# A nanobody and its variants against ribosomal protein uL18

The starting design was a nanobody (VHH) that lay across the β-strands of bacterial uL18, a protein of the large ribosomal subunit. Its CDR3 loop ran alongside one target strand, backbone to backbone, while CDR2 covered a neighbouring patch. All structures and outcomes described here came from a structural model and, though plausible, have not been checked by experiment.

Target sequence: MRRHKRVRAKVAGTKARPRISVFKSNRNLLVQFIDDQTGKTILSIKGSVSKSNKAKGTKTEKASSIAKALSEKAKEMGIKEAVLDRGGSKYHGRIKALVEGLRAGGLKI

Starting nanobody: EVQLVESGGGLVQPGRSLTLSCAASGFTFGDSVYGWYRQAPGKQRELVAAIFDDDTQYADSVKGRFTISRDNAKNSIYLQMNSLRPEDTALYYCAIEILPEGEVTIEPDGMYWGQGTQVTVSS

Modelled complex:
């Protein structure tokens, strides 16, 4: 007997447990907390990872700074959980720094 | 004033293709999120595809079939829809989210929407 592969929706967020969506490019990192039930973004931050001063805040250090800002605001809003949507990205570098920073800031991911 | 006008919807048979276009005015393309959303009757609106800088994201139900792109010279965003299925039937909306640099934005109000273009996939 062959088990039928179940098709299931990918990661979906709610207001209480939003989906963490990450766009990353050579110059920018955009992180959004999304309530998929309403289609609305609850929190977002866009941070250039190659900012002025060109001093070498690494891409991962800037991702950690973004995580700190997000977790502080999420805490103020009473958001305690989130679910990561990696969008095919590997768990390393900027994504790893972001997630570890959010967890360090108190979010259950 | 930011205005978004979608076009390219219509009635098509399963397996066929459509290209949706979204012409934007009152806004210069840049560091914004450009997206396509859809809403089927009786369902919540859902993200279909989004593009930010050179990175794209797609709903799992459309990956491999749909492609989002933008043309900054024409202030336009496109959704190429291949291998259409009846489940893709929906009102498709173009959206732009304008994001401030470096600050956490709570429930951003810089989201702009078009009126939508209907896509119907039926035999």
């Amino acid at each position: 007997m062959r088990r039928h592969k179940r098709v299931r929706a990918k990661v979906a967020g709610t207001k209480a447990r939003p989906r963490i969506s990450v766009f990353k490019s050579n110059r920018n990192l955009l992180v959004q907390f999304i309530d998929d039930q309403t289609g609305k973004t609850i929190l977002s931050i866009k941070g250039s990872v190659s900012k002025s001063n060109k001093a070498k805040g690494t891409k991962t250090e800037k991702a950690s700074s973004i995580a700190k800002a997000l977790s502080e605001k999420a805490k103020e809003m009473g958001i305690k959980e989130a679910v990561l949507d990696r969008g095919g990205s590997k768990y390393h570098g900027r994504i790893k720094a972001l997630v570890e920073g959010l967890r360090a800031g108190g979010l259950k991911i | 004033e930011v205005q978004l006008v979608e076009s390219g919807g219509g009635l098509v048979q399963p397996g066929r293709s459509l290209t949706l276009s979204c012409a934007a005015s009152g806004f210069t393309f840049g560091d914004s999120v450009y997206g396509w959303y859809r809403q089927a009757p009786g369902k919540q609106r859902e993200l279909v595809a989004a593009i930010f800088d050179d990175d794209t994201q797609y709903a799992d139900s459309v990956k491999g079939r749909f492609t989002i792109s933008r043309d900054n010279a024409k202030n336009s965003i496109y959704l190429q829809m291949n291998s259409l299925r009846p489940e893709d039937t929906a009102l498709y909306y173009c959206a732009i989210e304008i994001l401030p640099e470096g600050e956490v934005t709570i429930e951003p109000d810089g989201m702009y929407w078009g009126q939508g273009t209907q896509v119907t996939v039926s035999s």

Residues are numbered sequentially along each chain, not by an antibody scheme. In CDR3, Gly102, Thr105 and Glu107 made main-chain hydrogen bonds with target Lys46, Ser44 and Ile42, respectively. Between them, binder Val104 and Ile106 reached into a largely hydrophobic groove where that strand met a helix. In CDR2, Ala50, Phe52, Asp55 and Gln57 gathered around target Phe23, while Asp31 of CDR1 formed a salt bridge with target Lys46.

Each variant was made from, and compared with, the baseline, meaning the best design up to that point.

## p.Glu103Ile/p.Thr105His

Binder Glu103 only grazed target Ser44 and Ile45, and Thr105 held that serine through its backbone. Replacing them with isoleucine and histidine left predicted affinity about the same, and the baseline stood. Both new residues repeated the old contacts, consistent with a strand pairing that relied on the main chain.

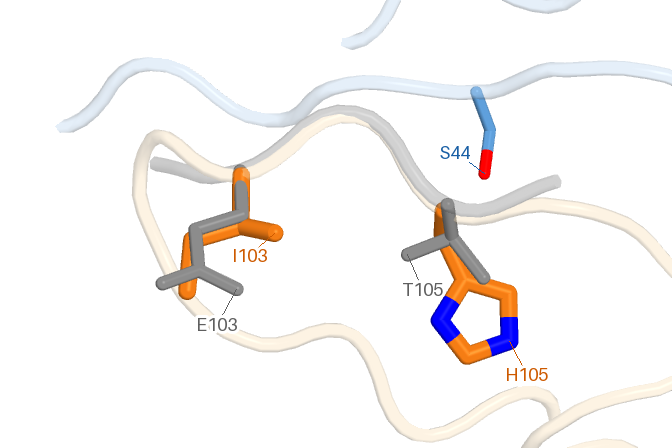
Close-up of p.Glu103Ile/p.Thr105His with target Ser44, showing old side chains in gray, new ones in orange and target residues in blue. These views use one predicted model apiece and draw its polar contacts as dashes; the discussion ignores those that don't recur across predictions.

## p.Thr105Leu

Binder Thr105, the backbone partner of target Ser44, was next changed alone. Predicted affinity rose, and leucine was carried forward. Leu105 made the same main-chain bond, but elsewhere binder Val33 met target Leu30, and binder Glu97 and Leu99 engaged target Ser44, while binder Asp31 and Pro108 each lost a contact. The loop may have settled differently, since the leucine's own contacts did not explain the gain.

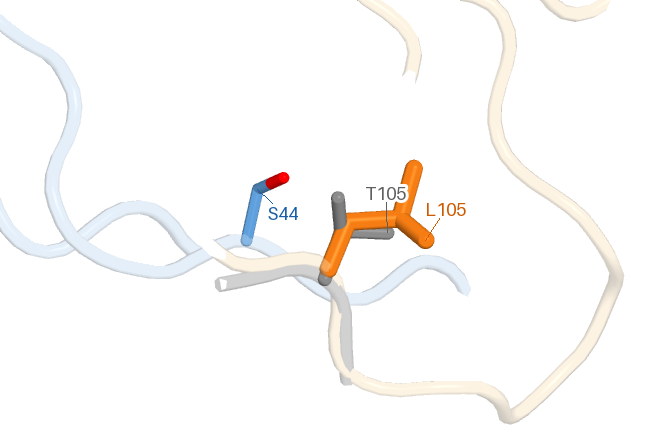
The p.Thr105Leu edit beside target Ser44.

## p.Asp31His/p.Asp53Gly

Binder Asp31 rested against target Lys46, and binder Asp53 hydrogen-bonded to target Ser25 and Asn28. With histidine and glycine in their places, the variant was far less likely to bind, by the model, and was set aside. It could not be placed reliably on the target. Glycine has no side chain to make the bonds of Asp53, and two negative charges were removed opposite a basic protein, but neither edit could be blamed separately.

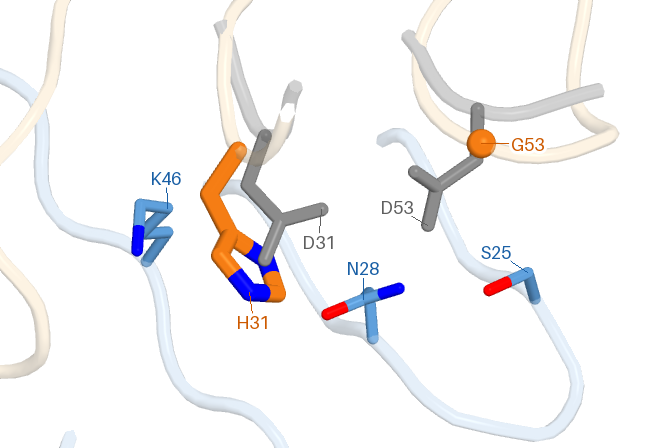
The p.Asp31His/p.Asp53Gly edits with target Ser25, Asn28 and Lys46.

## p.Val33Phe

Val33, in CDR1, touched only Leu30 of the target. Phenylalanine here gave a far better predicted binder, which became the baseline. The ring lay against target Phe23, Leu30 and Gln32, probably filling space that valine had left open. Binder Asp31 and Leu99 also gained backbone hydrogen bonds to target Lys46, although binder Glu101 lost its salt bridge to that lysine.

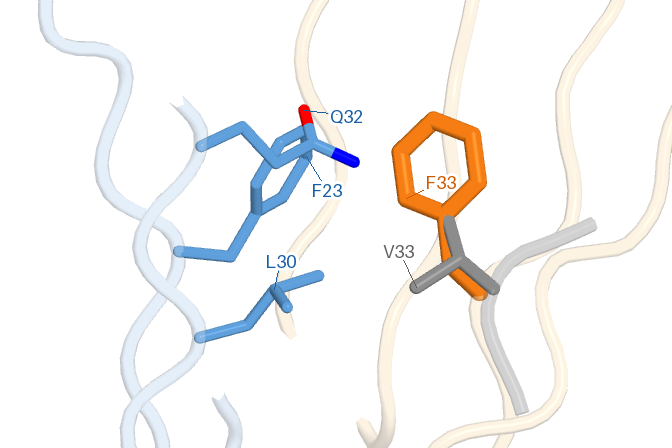
The p.Val33Phe edit among target Phe23, Leu30 and Gln32.

## p.Gln57Lys

Binder Gln57 hydrogen-bonded to the backbone of target Val22 and leaned on target Phe23. Lysine was predicted to be advantageous and was kept. It made the same contacts, so these alone offered no explanation. A charged amine may have been a better partner for the backbone carbonyl, with the methylene chain still covering the ring.

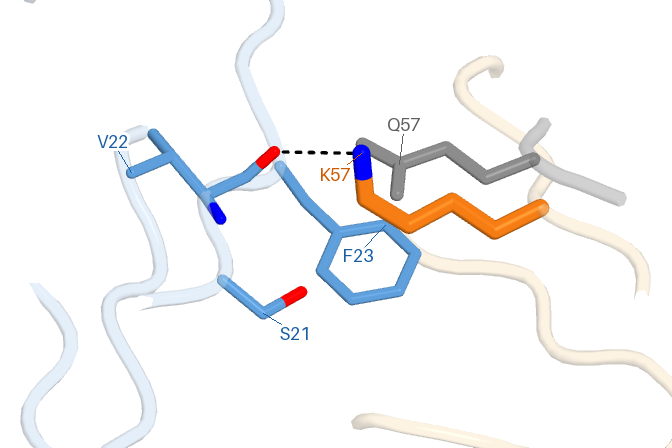
The p.Gln57Lys edit near target Ser21, Val22 and Phe23.

## p.Glu101Pro

Binder Glu101 lay over target Gly47 and Ser48, hydrogen-bonded to the serine and formed a salt bridge with target Lys62. On changing it to proline, predicted affinity fell, so glutamate stayed. Pro101 merely brushed target Lys46, and binder Asp31 no longer nestled against that lysine. The likely cost was the lost polar network, which proline has no charge or side-chain bonding group to replace.

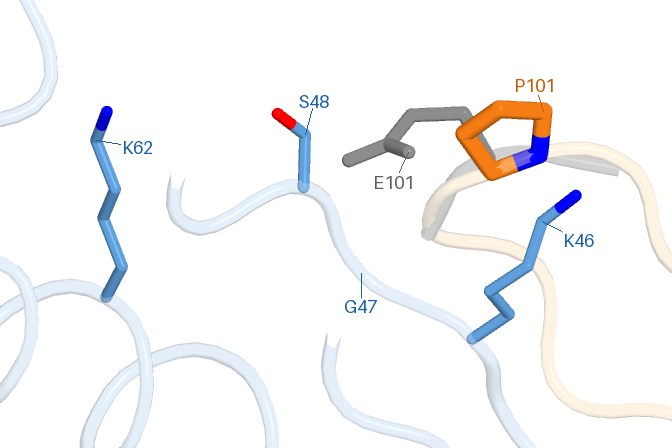
The p.Glu101Pro edit with target Lys46, Gly47, Ser48 and Lys62.

## p.Leu105Gln

Binder Leu105, paired by its backbone with target Ser44, was exchanged for glutamine. The edit was predicted to be tolerated, without displacing the baseline. The main-chain bond persisted, though contacts lapsed between binder Leu99 and target Ile45 and between binder Ile106 and target Met77. Because a polar residue of similar size did about as well, hydrophobicity probably did not account for leucine's earlier advantage.

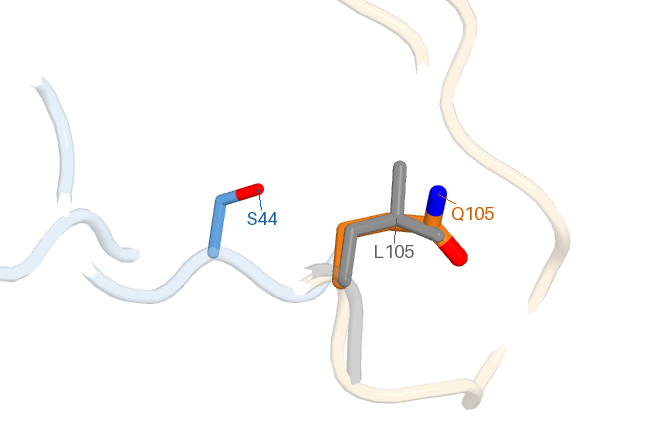
The p.Leu105Gln edit beside target Ser44.

## p.Asp55Glu

Binder Asp55 touched target Phe23 and hydrogen-bonded to the backbone of target Lys24. Lengthening it to glutamate made little difference to predicted affinity, and aspartate remained. Glu55 only skimmed those residues, while binder Lys57 gained a hydrogen bond to target Ser21. Either the original bond mattered little or the new one offset its loss.

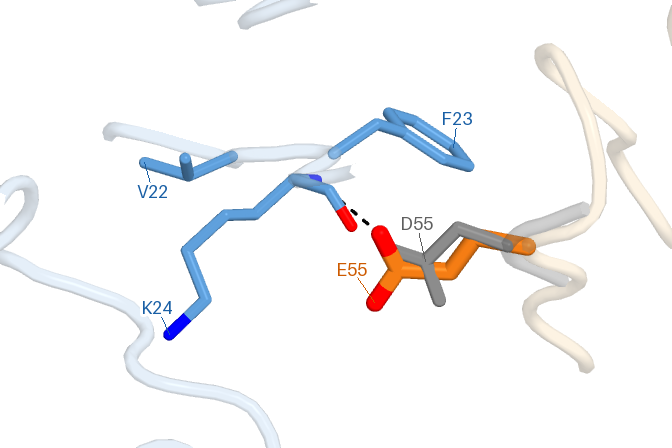
The p.Asp55Glu edit near target Val22, Phe23 and Lys24.

## p.Glu107Asp

Binder Glu107 lay along target Lys40, Thr41 and Ile42, sharing a main-chain bond with the last. The aspartate variant was a comparable predicted binder and was not adopted. The shorter residue gave up target Thr41 but kept the rest, and framework Gln44 of the binder bonded to the backbone of target Gln37. Strand pairing seemed to matter more here than side-chain reach.

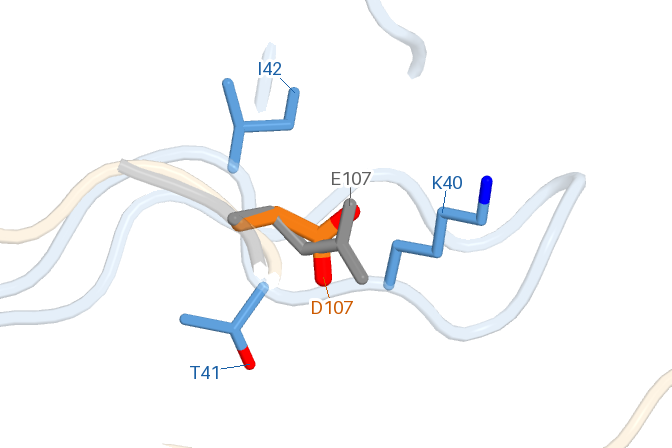
The p.Glu107Asp edit along target Lys40, Thr41 and Ile42.

## p.Met111Tyr

Met111, late in CDR3, had no consistent contact with the target. With tyrosine there, the design was about as likely to bind, by the model, and the baseline was unchanged. Tyr111 reached target Thr41 and hydrogen-bonded to it. At the rim of an interface, such a bond may do little more than replace one to water.

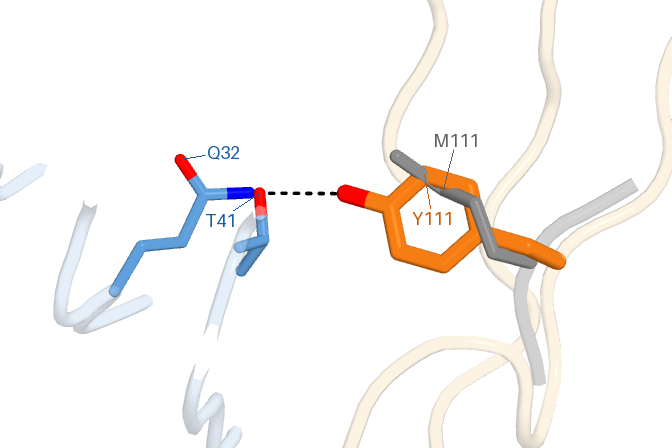
The p.Met111Tyr edit with target Gln32 and Thr41.

## p.Asp31Leu/p.Glu97Gln

Binder Asp31 touched target Lys46 and held it by a backbone hydrogen bond, while binder Glu97 bonded to target Ser44. When they became leucine and glutamine, predicted affinity rose, and both edits entered the baseline. Leu31 kept the old contacts and added target Asn28, and Gln97 preserved the bond to the serine. Nearby, binder Phe52 gained contact with target Leu29, though binder Asp53 and Leu99 lost some packing. Added nonpolar contact or a lower cost of burying charge could have helped, but the edits were not tested apart.

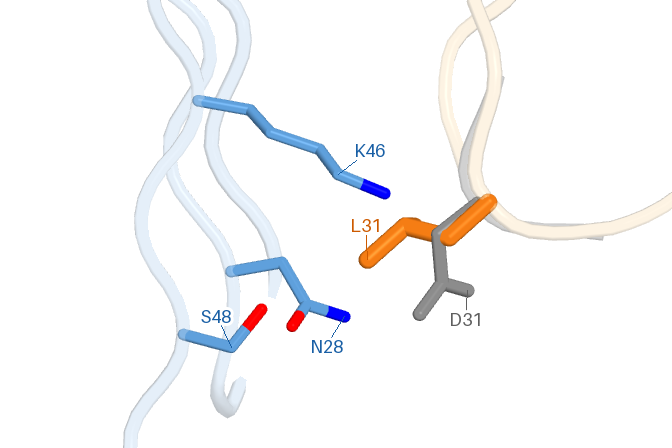
The p.Asp31Leu edit with target Asn28, Lys46 and Ser48.

## p.Gly102Ala

Binder Gly102 was paired through its main chain with target Lys46. Alanine was predicted to be tolerated but brought no advantage, so glycine stayed. The bond survived and the methyl group found no new partner, suggesting that this position did not depend on glycine's unusual flexibility.

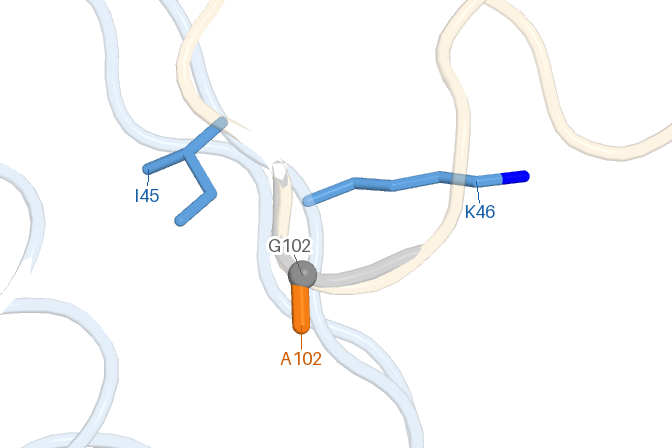
The p.Gly102Ala edit beside target Ile45 and Lys46.

## p.Ala50Ile

Ala50, in CDR2, sat against target Phe23. Substituting isoleucine produced a far poorer predicted binder, which was dropped. Ile50 still touched the ring, but binder Phe33 no longer did. Binder Leu99 also lost target Leu30, and binder Leu31 its backbone bond to target Lys46. The branched side chain probably crowded a patch that was already well filled.

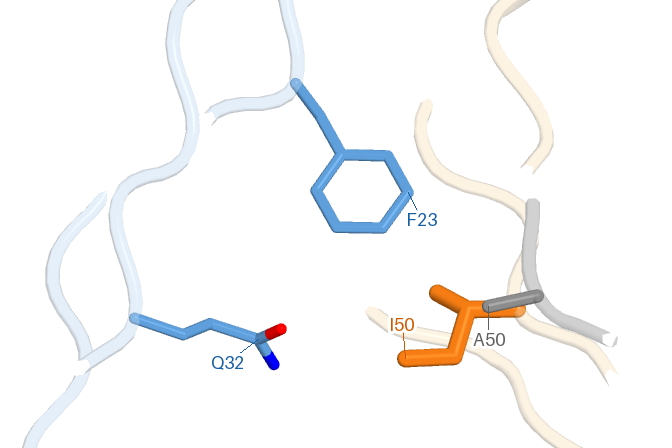
The p.Ala50Ile edit with target Phe23 and Gln32.

## p.Val104Asn

Binder Val104 sat among target Leu43 and Ile45 on the strand and Ala69, Leu70 and Lys73 on the helix. With asparagine in its place, predicted affinity fell steeply, and valine was retained. Asn104 was out of the groove, in only faint contact with target Ser44, Ile45 and Lys46, while binder Leu105 moved onto target Ile45 and Lys73. The pose probably shifted because an amide is costly to bury among nonpolar groups.

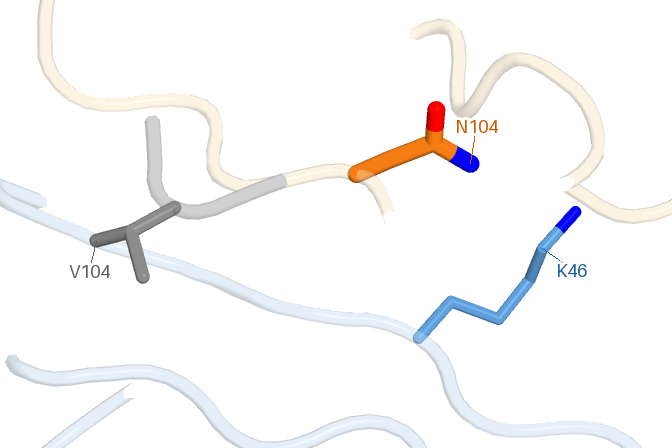
The p.Val104Asn edit near target Lys46, with the old binder laid onto the new pose.

## p.Ser32Asn

Ser32, in CDR1, had no lasting partner on the target. Asparagine left predicted affinity essentially level and was not carried forward. It came just within reach of target Lys46, and binder Leu99 lost contact with target Ser44. Position 32 appeared to contribute little directly.

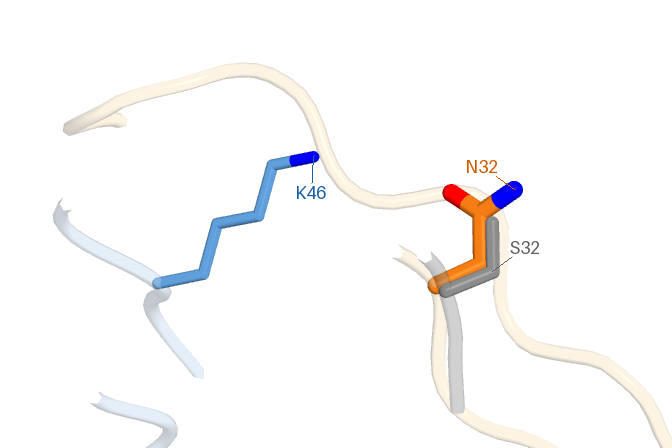
The p.Ser32Asn edit near target Lys46.

## p.Leu105Trp

Binder Leu105 still met the target only through its backbone bond with Ser44. Tryptophan was predicted to be severely damaging, and leucine stayed. Trp105 kept the bond and reached target Thr41, but binder Leu99 came away from target Leu30. The indole, bulkier than anything else tried here, may have disturbed the seating of the loop, although these modest contact changes hardly explained so large an effect.

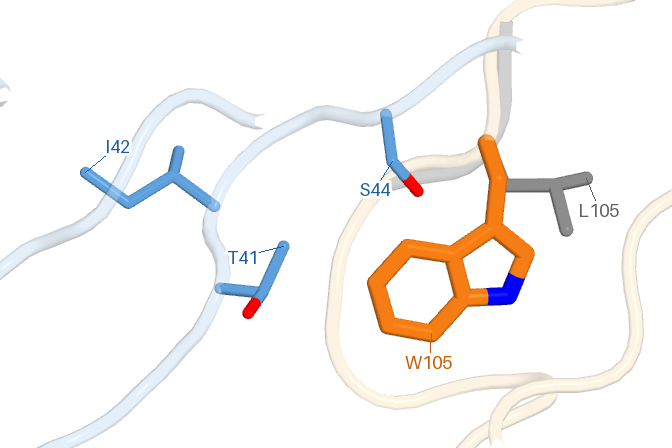
The p.Leu105Trp edit with target Thr41, Ile42 and Ser44.

## p.Asp55Ile

Binder Asp55, touching target Phe23 and bonded to the backbone of target Lys24, was changed to isoleucine. The result was an equivalent predicted binder, and the baseline held. Ile55 lost the hydrogen bond but spread over target Phe23, Lys24 and Ser25, perhaps an even trade of polar bonding for surface contact. Binder Lys57 also bonded to target Ser21.

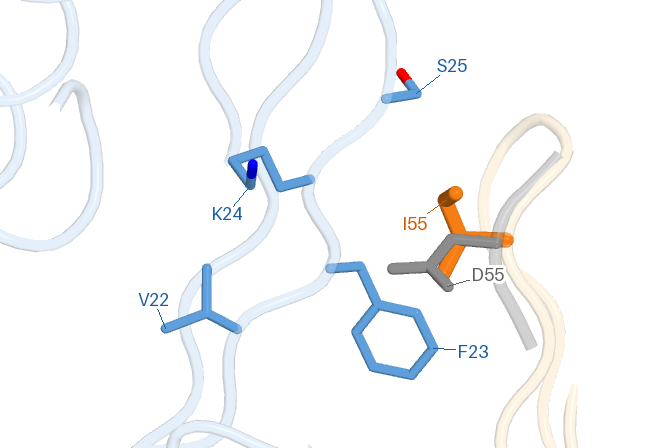
The p.Asp55Ile edit with target Val22, Phe23, Lys24 and Ser25.

## p.Asp55Glu on the later baseline

Glutamate again replaced binder Asp55, with its contacts to target Phe23 and Lys24, this time in a binder carrying Leu31 and Gln97. Predicted affinity scarcely moved, and aspartate was kept. Glu55 lay against target Phe23, Lys24 and Ser25 without the backbone hydrogen bond, further evidence that this bond was dispensable.

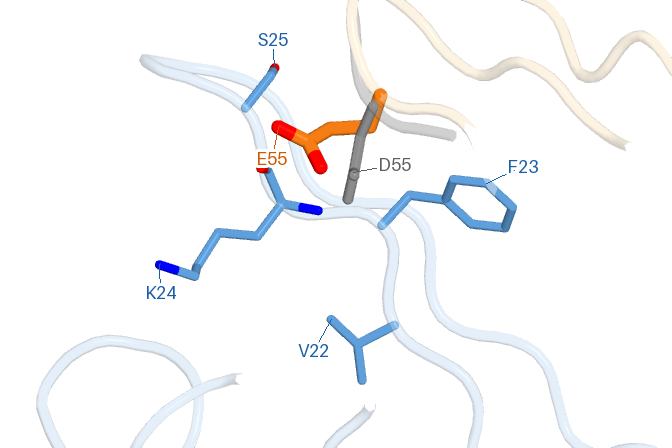
The p.Asp55Glu edit with target Val22, Phe23, Lys24 and Ser25.

## p.Pro100Ile

Binder Pro100 made only glancing contact with target Lys46. Isoleucine was predicted to be tolerated and was not taken up. Its own contact was just as slight, while binder Leu99 lost its contact with target Ser44 and its backbone bond to target Lys46. The loop apparently did not require proline's rigidity.

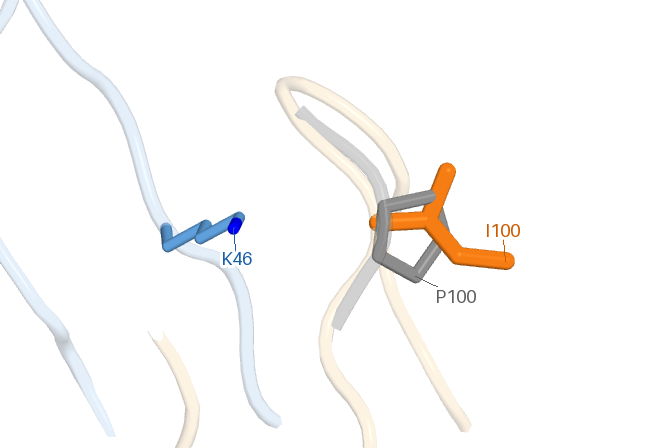
The p.Pro100Ile edit near target Lys46.

## The final design

The best design carried p.Asp31Leu/p.Val33Phe/p.Gln57Lys/p.Glu97Gln/p.Thr105Leu. It was a far better predicted binder than the start, and its interface was modelled with confidence.

Final nanobody: EVQLVESGGGLVQPGRSLTLSCAASGFTFGLSFYGWYRQAPGKQRELVAAIFDDDTKYADSVKGRFTISRDNAKNSIYLQMNSLRPEDTALYYCAIQILPEGEVLIEPDGMYWGQGTQVTVSS

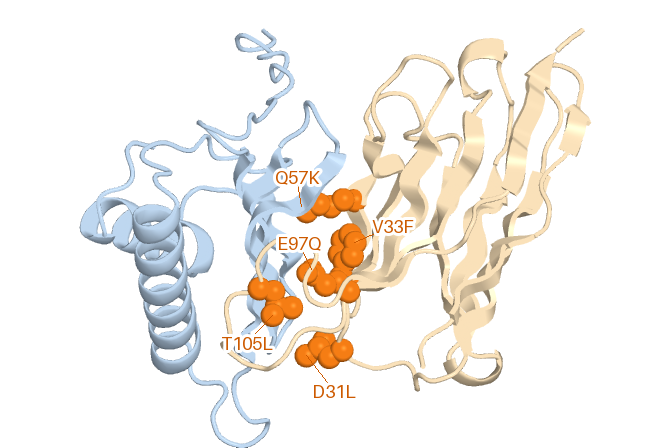
The whole final complex, with the target pale blue, the binder pale orange and side chains that differ from the start as orange spheres.

## What uL18 wants from a binder

The predictions favored a CDR3 that paired its backbone with target Ile42, Ser44 and Lys46 and placed nonpolar side chains, binder Val104 and Ile106, in the groove between strand and helix. The pairing positions allowed some freedom: binder 102 accepted alanine, 107 accepted aspartate, and 105 did well with mid-sized leucine or glutamine.

Around target Phe23 and Leu30, they favored aromatic rings at binder 33 and 52, though the latter was never varied, with a small residue at 50 and lysine at 57. Binder Leu31 and Gln97 were preferred as a pair to the original acids. Binder Glu101 supplied useful polar contacts to target Ser48 and Lys62, and binder Asp53 may have done likewise at target Ser25 and Asn28. The edits tried at binder 32, 55, 100, 103 and 111 made little predicted difference.

The changes to avoid in the binder, by the model, were a polar residue at 104, added bulk at 50, tryptophan at 105, proline at 101, and histidine at 31 combined with glycine at 53.